A tyrosine on one of the target's helices, flanked by leucines, an alanine and a lysine, is the landmark of this site, which also takes in neighbouring strands and a loop. The target is the molecular chaperone Tir from Spirochaetota, and the binder is a 73-residue minibinder.

Target sequence: MNVERIERYLLALAVTYEKVSEDVWIINDPDKGLNQIVLFVDESLLTVRTKVMNYPVTDDKKSLRLFRELLQLNRDLVHGAYAIEDDYIILMDTLELETMDREELQASLDAIGLGLAEHYDRLKQFLPGHEQEA

Starting binder: MTDEEMYEEIARDFPGYFKSAENAEKIYEKLTERYPDKFDPEGGPEALYFDSNILQHDPEKKAIYDEVKAEVQ

Folding the sequences together gives this model.
């Protein structure tokens, strides 16, 4: 079954996780740099996602510059993409459950962690206190 | 989102780093007081959330965070 296969992969990768429902797992493995990564099954897909930052919902100009930066960074990502969820920015990847293997799951997790670290300097300028608009 | 709500999210999303929203706030205050060049006091808890995502990839920030964490929790 796909659920059992996903858990076998997580165990083989030696990541610390918690199963929170039949179709949802949360990875919290700070030693590996994996924090609150949510794995969610939806029909034929496994979604891997984490929250990156809030965006300034009340500052349209700053939000537009951030969104432009994120679209540009999406071209650099080997796996996954930045997206908006509610009032925050996420980094997410989707995998085909039927064809994915352990190495694809590992690559998705690695890309999320490494991508955030590589993009830190470009994104930190959009945090409060790093940018002067006034 | 209020600062209080952000500290609750930080504790929820980084349970390996913060035992509670109260501790996350105390840690942030010490980080920004002692190391304002590394942890921006103007950024608030949103900056703490973002920095927490990359700590394992920034050894200098990680070492400072570990020092302060040991004092608080």
């Amino acid at each position: 079954m796909n659920v059992e296969r996903i858990e076998r992969y997580l165990l083989a990768l030696a990541v610390t996780y918690e199963k929170v429902s039949e179709d949802v797992w949360i990875i919290n493995d700070p030693d590996k740099g994996l924090n609150q990564i949510v794995l969610f099954v939806d029909e034929s897909l496994l979604t891997v996602r984490t929250k990156v930052m809030n965006y300034p919902v009340t500052d349209d100009k700053k939000s537009l510059r951030l969104f432009r930066e994120l679209l540009q960074l999406n071209r650099d990502l080997v796996h996954g993409a930045y997206a908006i969820e509610d009032d925050y920015i996420i980094l997410m990847d989707t995998l085909e459950l039927e064809t994915m293997d352990r190495e694809e799951l590992q690559a998705s997790l690695d890309a999320i962690g490494l991508g955030l670290a590589e993009h830190y300097d470009r994104l930190k300028q959009f945090l409060p206190g790093h940018e002067q608009e006034a | 989102m209020t600062d209080e709500e952000m500290y609750e999210e930080i504790a929820r999303d980084f349970p390996g780093y913060f035992k509670s929203a109260e501790n996350a706030e105390k840690i942030y205050e010490k980080l920004t007081e002692r190391y304002p060049d590394k942890f921006d006091p103007e950024g608030g808890p949103e900056a703490l959330y973002f920095d927490s995502n990359i700590l394992q990839h920034d050894p200098e920030k990680k070492a400072i965070y570990d020092e302060v964490k040991a004092e608080v929790q």

Every structure and every verdict on binding here comes from computation, not from experiment.

That tyrosine is Tyr120. In the starting model, the binder's third helix surrounds it with Phe50, Asp51 and Ile54, and Lys61 reaches in from the fourth helix. Each variant is compared with the reference, meaning the best design so far, which is initially the starting binder. Edits always refer to binder positions.

D51E+D58N comes out far behind in the prediction. Binder Asp51 hydrogen-bonds to target Tyr120 and rests against it, while Asp58 is a loop residue with no lasting contact. Glutamate keeps the carboxylate but extends it by one carbon, and asparagine removes a charge. The variant has no reliable binding pose, so its new contacts cannot be read and neither edit can be singled out.

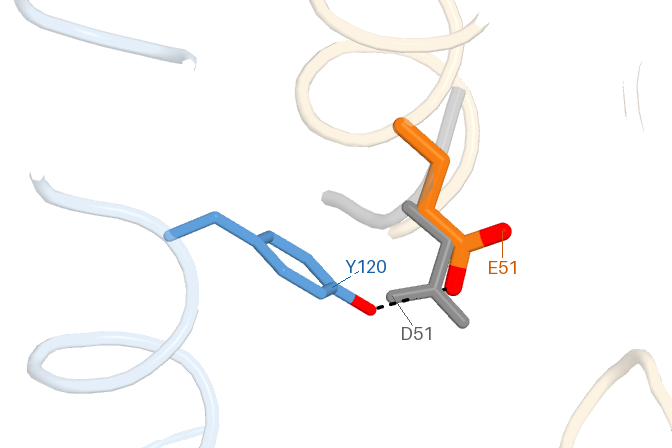
D51E beside target Tyr120, with the old side chain gray, the new one orange and target residues blue. The close-ups each come from a single predicted structure, whose polar contacts are dashed; a bond that most other predictions lack is treated as absent in the text.

With E46N+Y49E, predicted binding is sharply reduced. In the reference's third helix, Glu46 lies against target Pro128, and Tyr49 covers the strand residues Lys51 and Val52. A glutamate near a lysine sounds attractive, but it gives up the ring's broad surface. That may be the cost, though the variant's placement is too uncertain to tell.

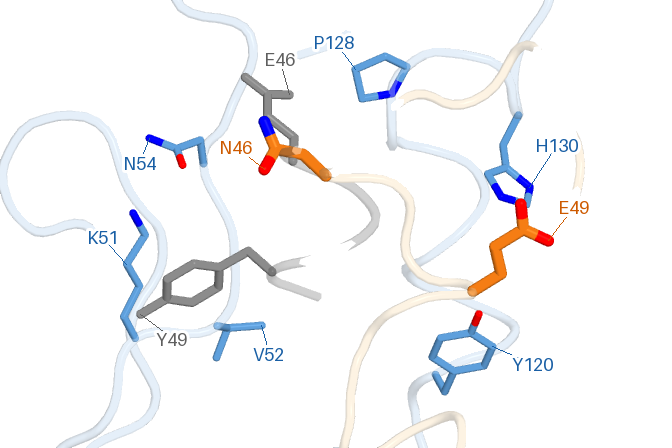
E46N+Y49E laid onto the reference pose, near target Lys51, Val52, Asn54 and Pro128.

E9Y+A47E+Y49F+F50M is predicted to bind much worse, with no dependable pose. Glu9, on the binder's first helix, forms a salt bridge to target Lys51 that tyrosine cannot replace. A47E puts a charge where alanine grazes target Leu127, and Y49F drops a hydroxyl. Flexible methionine replaces Phe50, which sits among target Val52, Tyr120, Leu123, Lys124 and Leu127. Any of these could contribute.

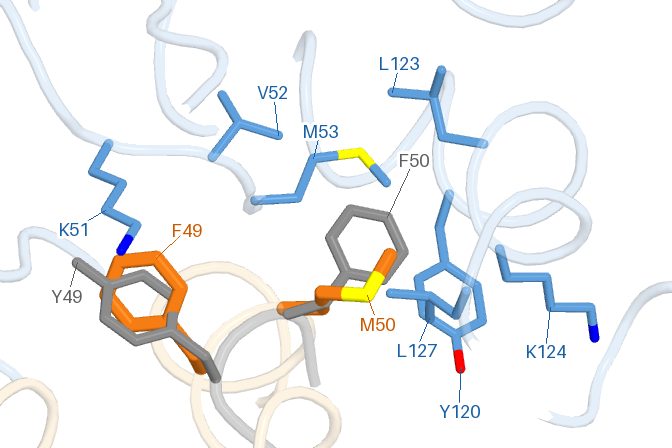
F50M and Y49F laid onto the reference pose, with target Lys51, Val52, Tyr120, Leu123 and Leu127.

Y17R+I54F also falls far behind in the prediction. Binder Tyr17, in a loop, leans on target Pro30, a common pairing of rings that arginine would give up. Ile54 fits against Leu116, Ala117 and Tyr120 on the target helix. Phenylalanine is hydrophobic too, but it may be too bulky there; no convincing pose emerges to test that idea.

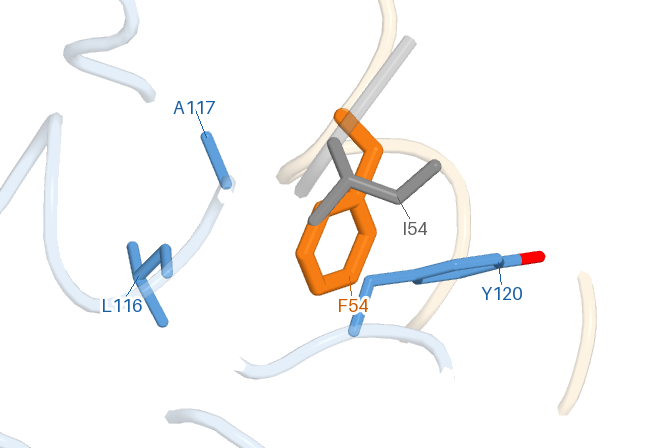
I54F facing target Leu116, Ala117 and Tyr120.

For M6Y+D40T+S52Q+Q56T, predicted binding is reduced. Binder Met6, Asp40 and Ser52 only skim the target, whereas Gln56, on the third helix, lies along target Asp31 and Gly33. Threonine is shorter and less comfortable in a helix, so it could lose both reach and local stability. The pose is uncertain, leaving the cause open.

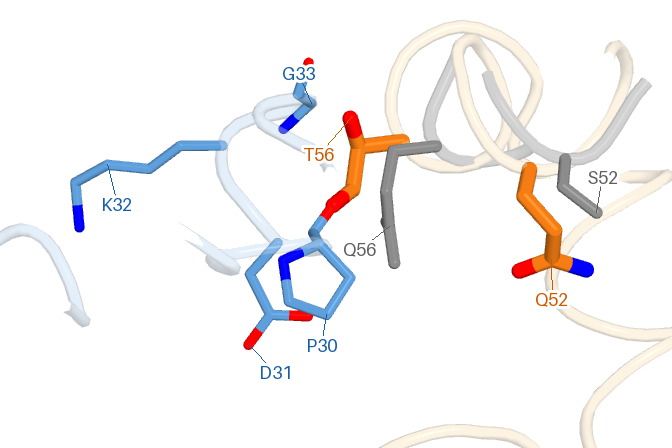
Q56T and S52Q near target Pro30, Asp31, Lys32 and Gly33.

D13A+E42Q+E46D+D51S is predicted to bind far worse and cannot be placed reliably. It trims binder Asp13, which meets target Gln36, neutralizes Glu42 at the fringe of the target's Pro128 loop, and shortens Glu46 beside that proline. Serine at 51 can still hydrogen-bond, but may not reach target Tyr120 as aspartate does.

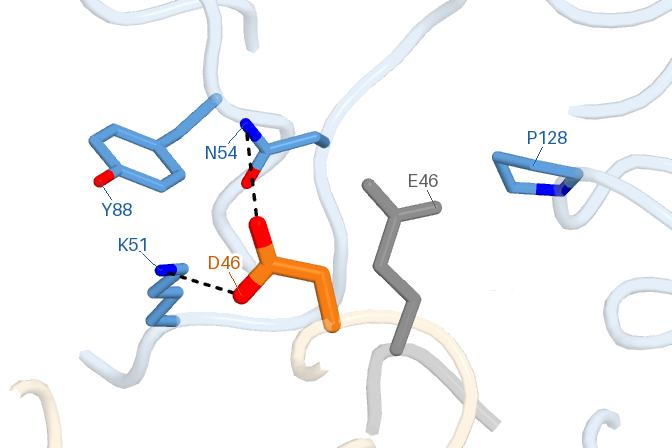
E46D with target Lys51, Asn54, Tyr88 and Pro128.

R12Q+P15I+D40R+F50Y leaves predicted binding greatly reduced, again without a trustworthy pose. Binder Arg12 and Asp40 are marginal contacts, but Pro15 touches target Asn28 and probably helps shape its own loop. Tyrosine at 50 adds a hydroxyl in largely hydrophobic surroundings, which could be costly if it finds no partner.

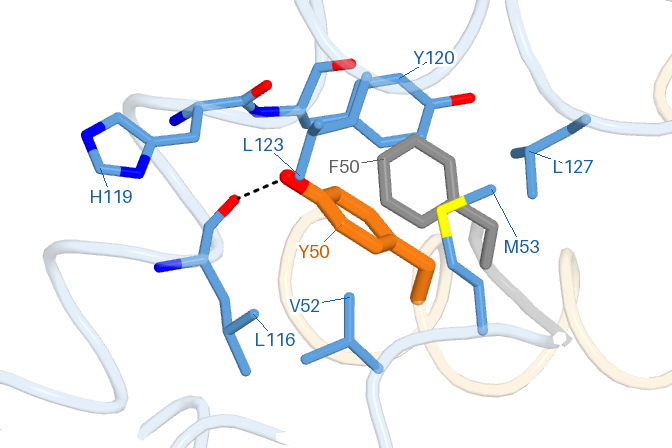
F50Y among target Val52, Met53, Leu116, Tyr120, Leu123 and Leu127.

D13N+A47M+N53Q+K61Y comes out behind in the prediction. Binder Asn53 hydrogen-bonds to the backbone of target Val52 and touches Leu116. A backbone partner has little freedom to move, so the longer glutamine might overshoot. The variant also replaces Lys61, which hydrogen-bonds to target Tyr120, neutralizes Asp13 and enlarges Ala47. Its pose is too doubtful to separate these effects.

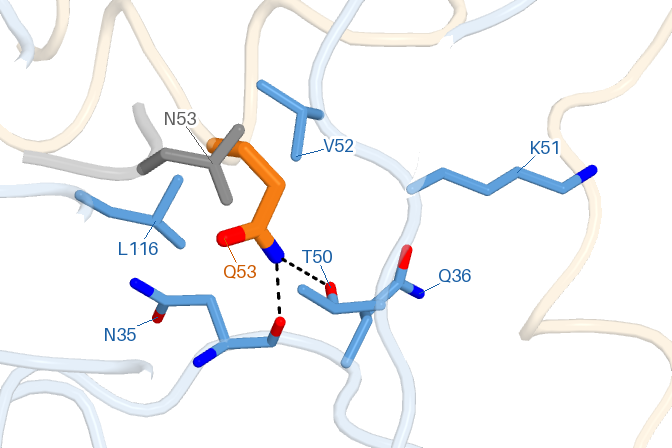
N53Q near target Lys51, Val52 and Leu116.

Y17F+Y49F is predicted to bind much worse. Only two hydroxyls go, from the rings that lie on target Pro30 and on target Lys51 and Val52. Neither tyrosine hydrogen-bonds to the target in the reference, so the contacts do not explain why this variant has no reliable pose.

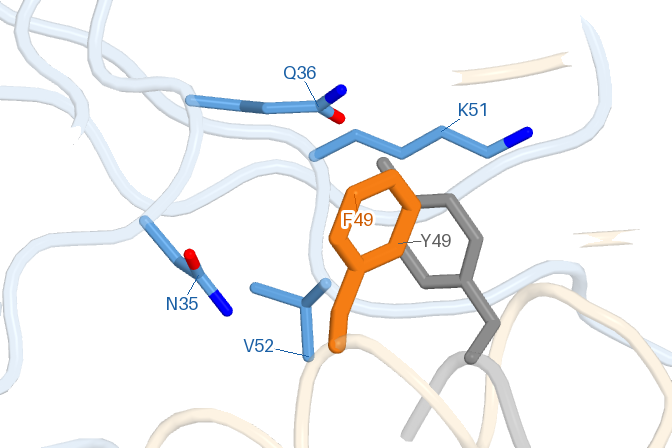
Y49F beside target Asn35, Gln36, Lys51 and Val52.

F14A+K61M lands well behind in the prediction, by a large margin and with uncertain placement. Alanine removes the loop ring that rests on target Asn35, which may also support the binder's own fold. Methionine has roughly lysine's shape but lacks the amino group that bonds to target Tyr120.

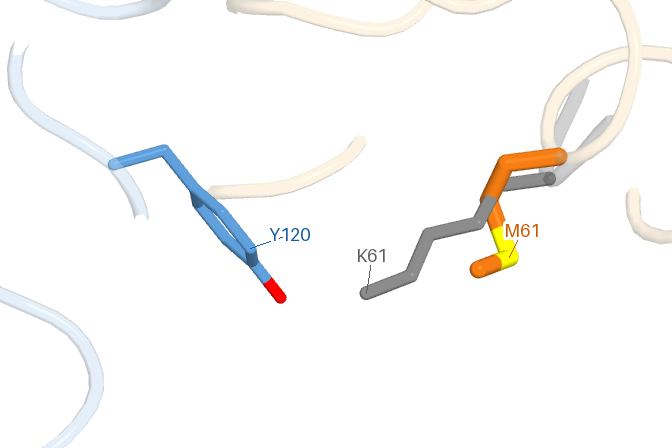
K61M laid onto the reference pose, next to target Tyr120.

With Y49R+H57T, predicted binding drops steeply and no firm pose is found. Arginine would bring positive charge next to target Lys51, where the reference has an aromatic ring. Binder His57 covers target Gly113 and Ala117, small residues that leave room for a flat side chain, and threonine probably fills that space less well.

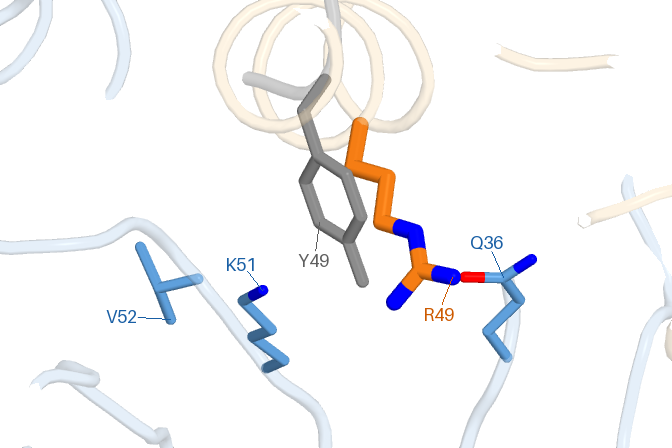
Y49R near target Gln36, Lys51 and Val52.

F50Q+K61F is predicted to bind far worse. Glutamine puts a polar amide into the patch around target Leu123 and Leu127, and phenylalanine at 61 cannot hydrogen-bond to target Tyr120. The poor chemical match at 50 is a plausible cause, but the variant has no dependable pose to confirm it.

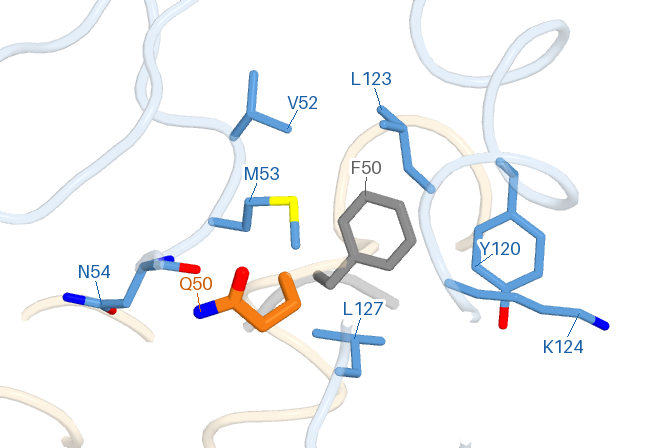
F50Q laid onto the reference pose, among target Val52, Tyr120, Leu123, Lys124 and Leu127.

D13E+F50K+S52P+Q56Y comes out far behind in the prediction, its placement unresolved. Lysine brings a charge to the same hydrophobic patch, and proline is likely to distort the binder's third helix. The other edits enlarge the side chains facing target Gln36 and Asp31.

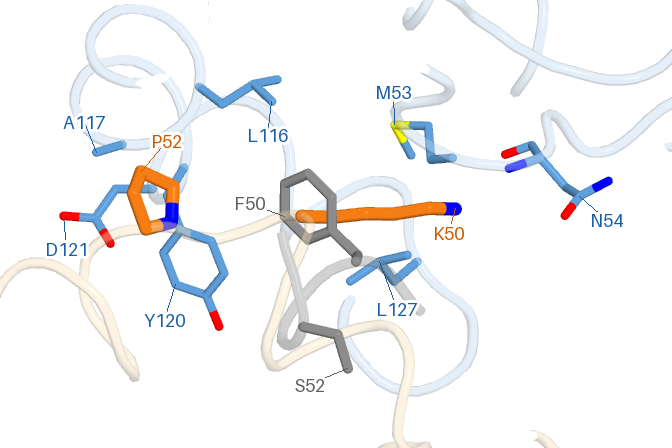
F50K and S52P laid onto the reference pose, near target Leu116, Ala117, Tyr120 and Leu127.

E25K+F50L comes out far ahead in the prediction and becomes the reference. Leu50 keeps phenylalanine's contacts with target Tyr120, Leu123, Lys124 and Leu127, but no longer reaches Val52. A compact, branched hydrophobe may let the two helices settle together more easily. Position 25, on the binder's second helix, has no lasting target contact before or after. That makes Leu50 the more obvious explanation, but the charge reversal could act through the fold or overall electrostatics, and neither edit is tested alone.

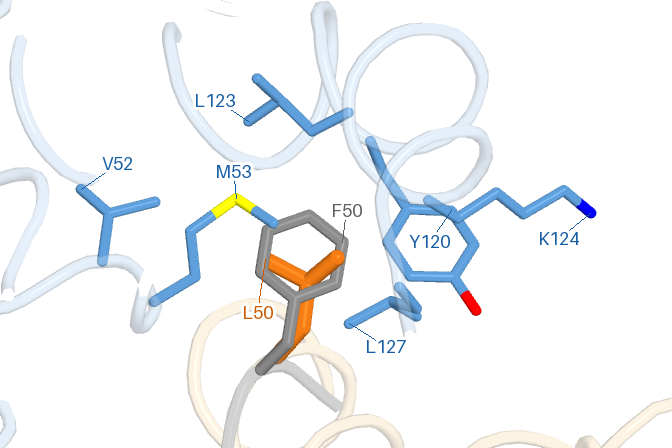
F50L with target Val52, Met53, Tyr120, Leu123, Lys124 and Leu127.

Added to that design, N23Q+E42K+E46D+D51E improves predicted binding, and all four edits are carried forward in the new reference. Binder Asp46 stays against target Pro128 and gains a hydrogen bond to target Asn54, which the shorter side chain seems well placed to make. Lys42 now rests on target Gly129, which glutamate only brushed, while Gln23 stays clear of the interface. Glu51 preserves both the hydrogen bond and the packing with target Tyr120, although binder Lys61 loses its own bond to that residue.

E46D and D51E each appeared earlier in a variant that fell behind, with different companions and with Phe50 still in place. A poor result for a combination therefore does not rule out each of its members.

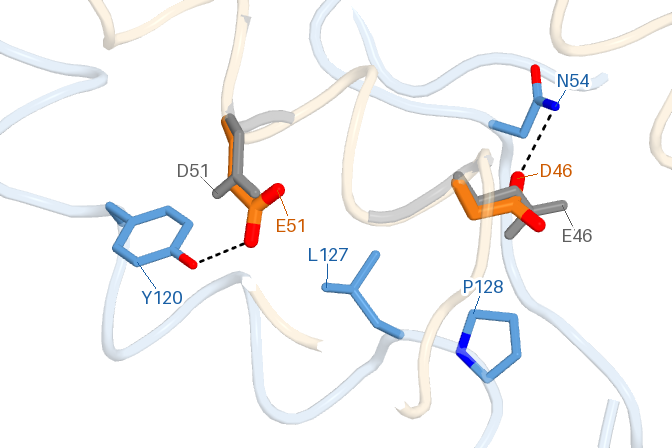
E46D and D51E with target Asn54, Tyr120, Leu127 and Pro128.

M6V+G43M+Y49F+K61H is predicted to bind much worse than this reference, which stays. Met43 gains contacts with target Lys124, Leu127 and His130, Phe49 keeps the tyrosine's partners, and binder Tyr17 picks up a hydrogen bond to the backbone of target Pro30. However, Val6 hardly reaches target Asn54 and His61 hardly reaches Tyr120, where the longer methionine and lysine both make good contact.

Elsewhere, binder Asp40 loses a hydrogen bond to target His130, Lys42 leaves Gly129, and Glu51 no longer packs against Tyr120. Replacing a loop glycine may disturb the neighbouring residues, so that the new contacts come at the expense of existing ones.

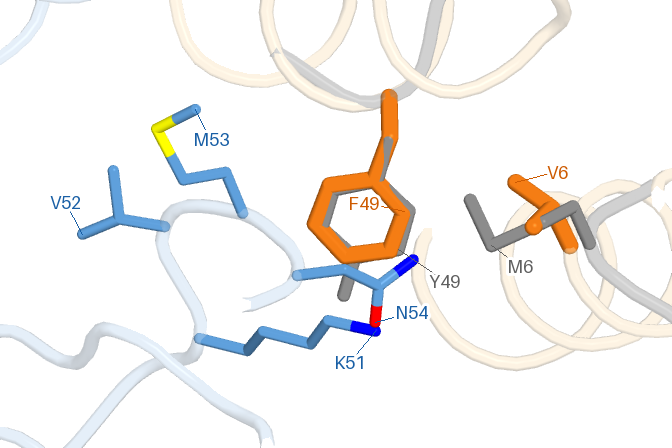
Y49F and M6V near target Lys51, Val52, Met53 and Asn54.

The best design overall is the starting binder with N23Q+E25K+E42K+E46D+F50L+D51E. It is predicted to bind far better than the start, and its interface is modelled with confidence.

Final binder: MTDEEMYEEIARDFPGYFKSAEQAKKIYEKLTERYPDKFDPKGGPDALYLESNILQHDPEKKAIYDEVKAEVQ

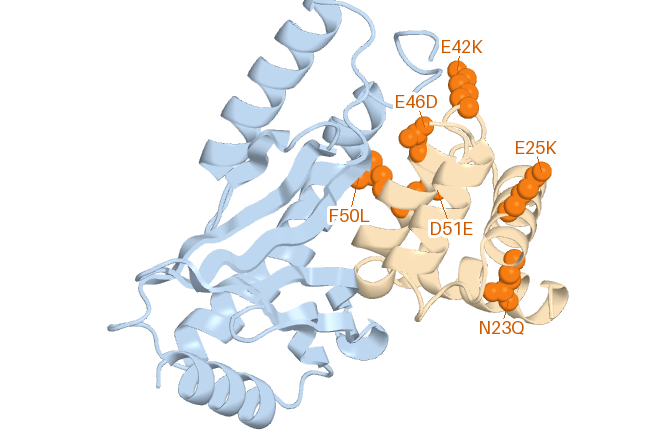
The final complex, with the target pale blue, the binder pale orange and side chains that differ from the start as orange spheres.

The predictions favor a binder whose third helix wraps target Tyr120 and its hydrophobic neighbours. That means leucine at 50 against target Leu123 and Leu127, isoleucine at 54 against Leu116 and Ala117, and histidine at 57 over Gly113. A carboxylate at 51 hydrogen-bonds to the tyrosine, and the long Lys61 lies against it.

Along the target's strands, the favored design keeps Tyr49 on Lys51 and Val52, with binder Asn53 bonding to their backbone. Glu9 pairs with target Lys51 and Tyr88, while Asp46 and Met6 meet target Asn54. At the edges, binder Asp40 and Lys42 hold the target's Gly129 and His130, and Asp13, Phe14, Pro15, Tyr17 and Gln56 cover the stretch from target Asn28 to Gln36.

The predictions argue against polar or charged groups at 50, extra bulk at 54, proline within the third helix, and replacing Tyr49 or Lys61. Every one of those was tried alongside other edits, so treat them as cautions that still need testing one at a time.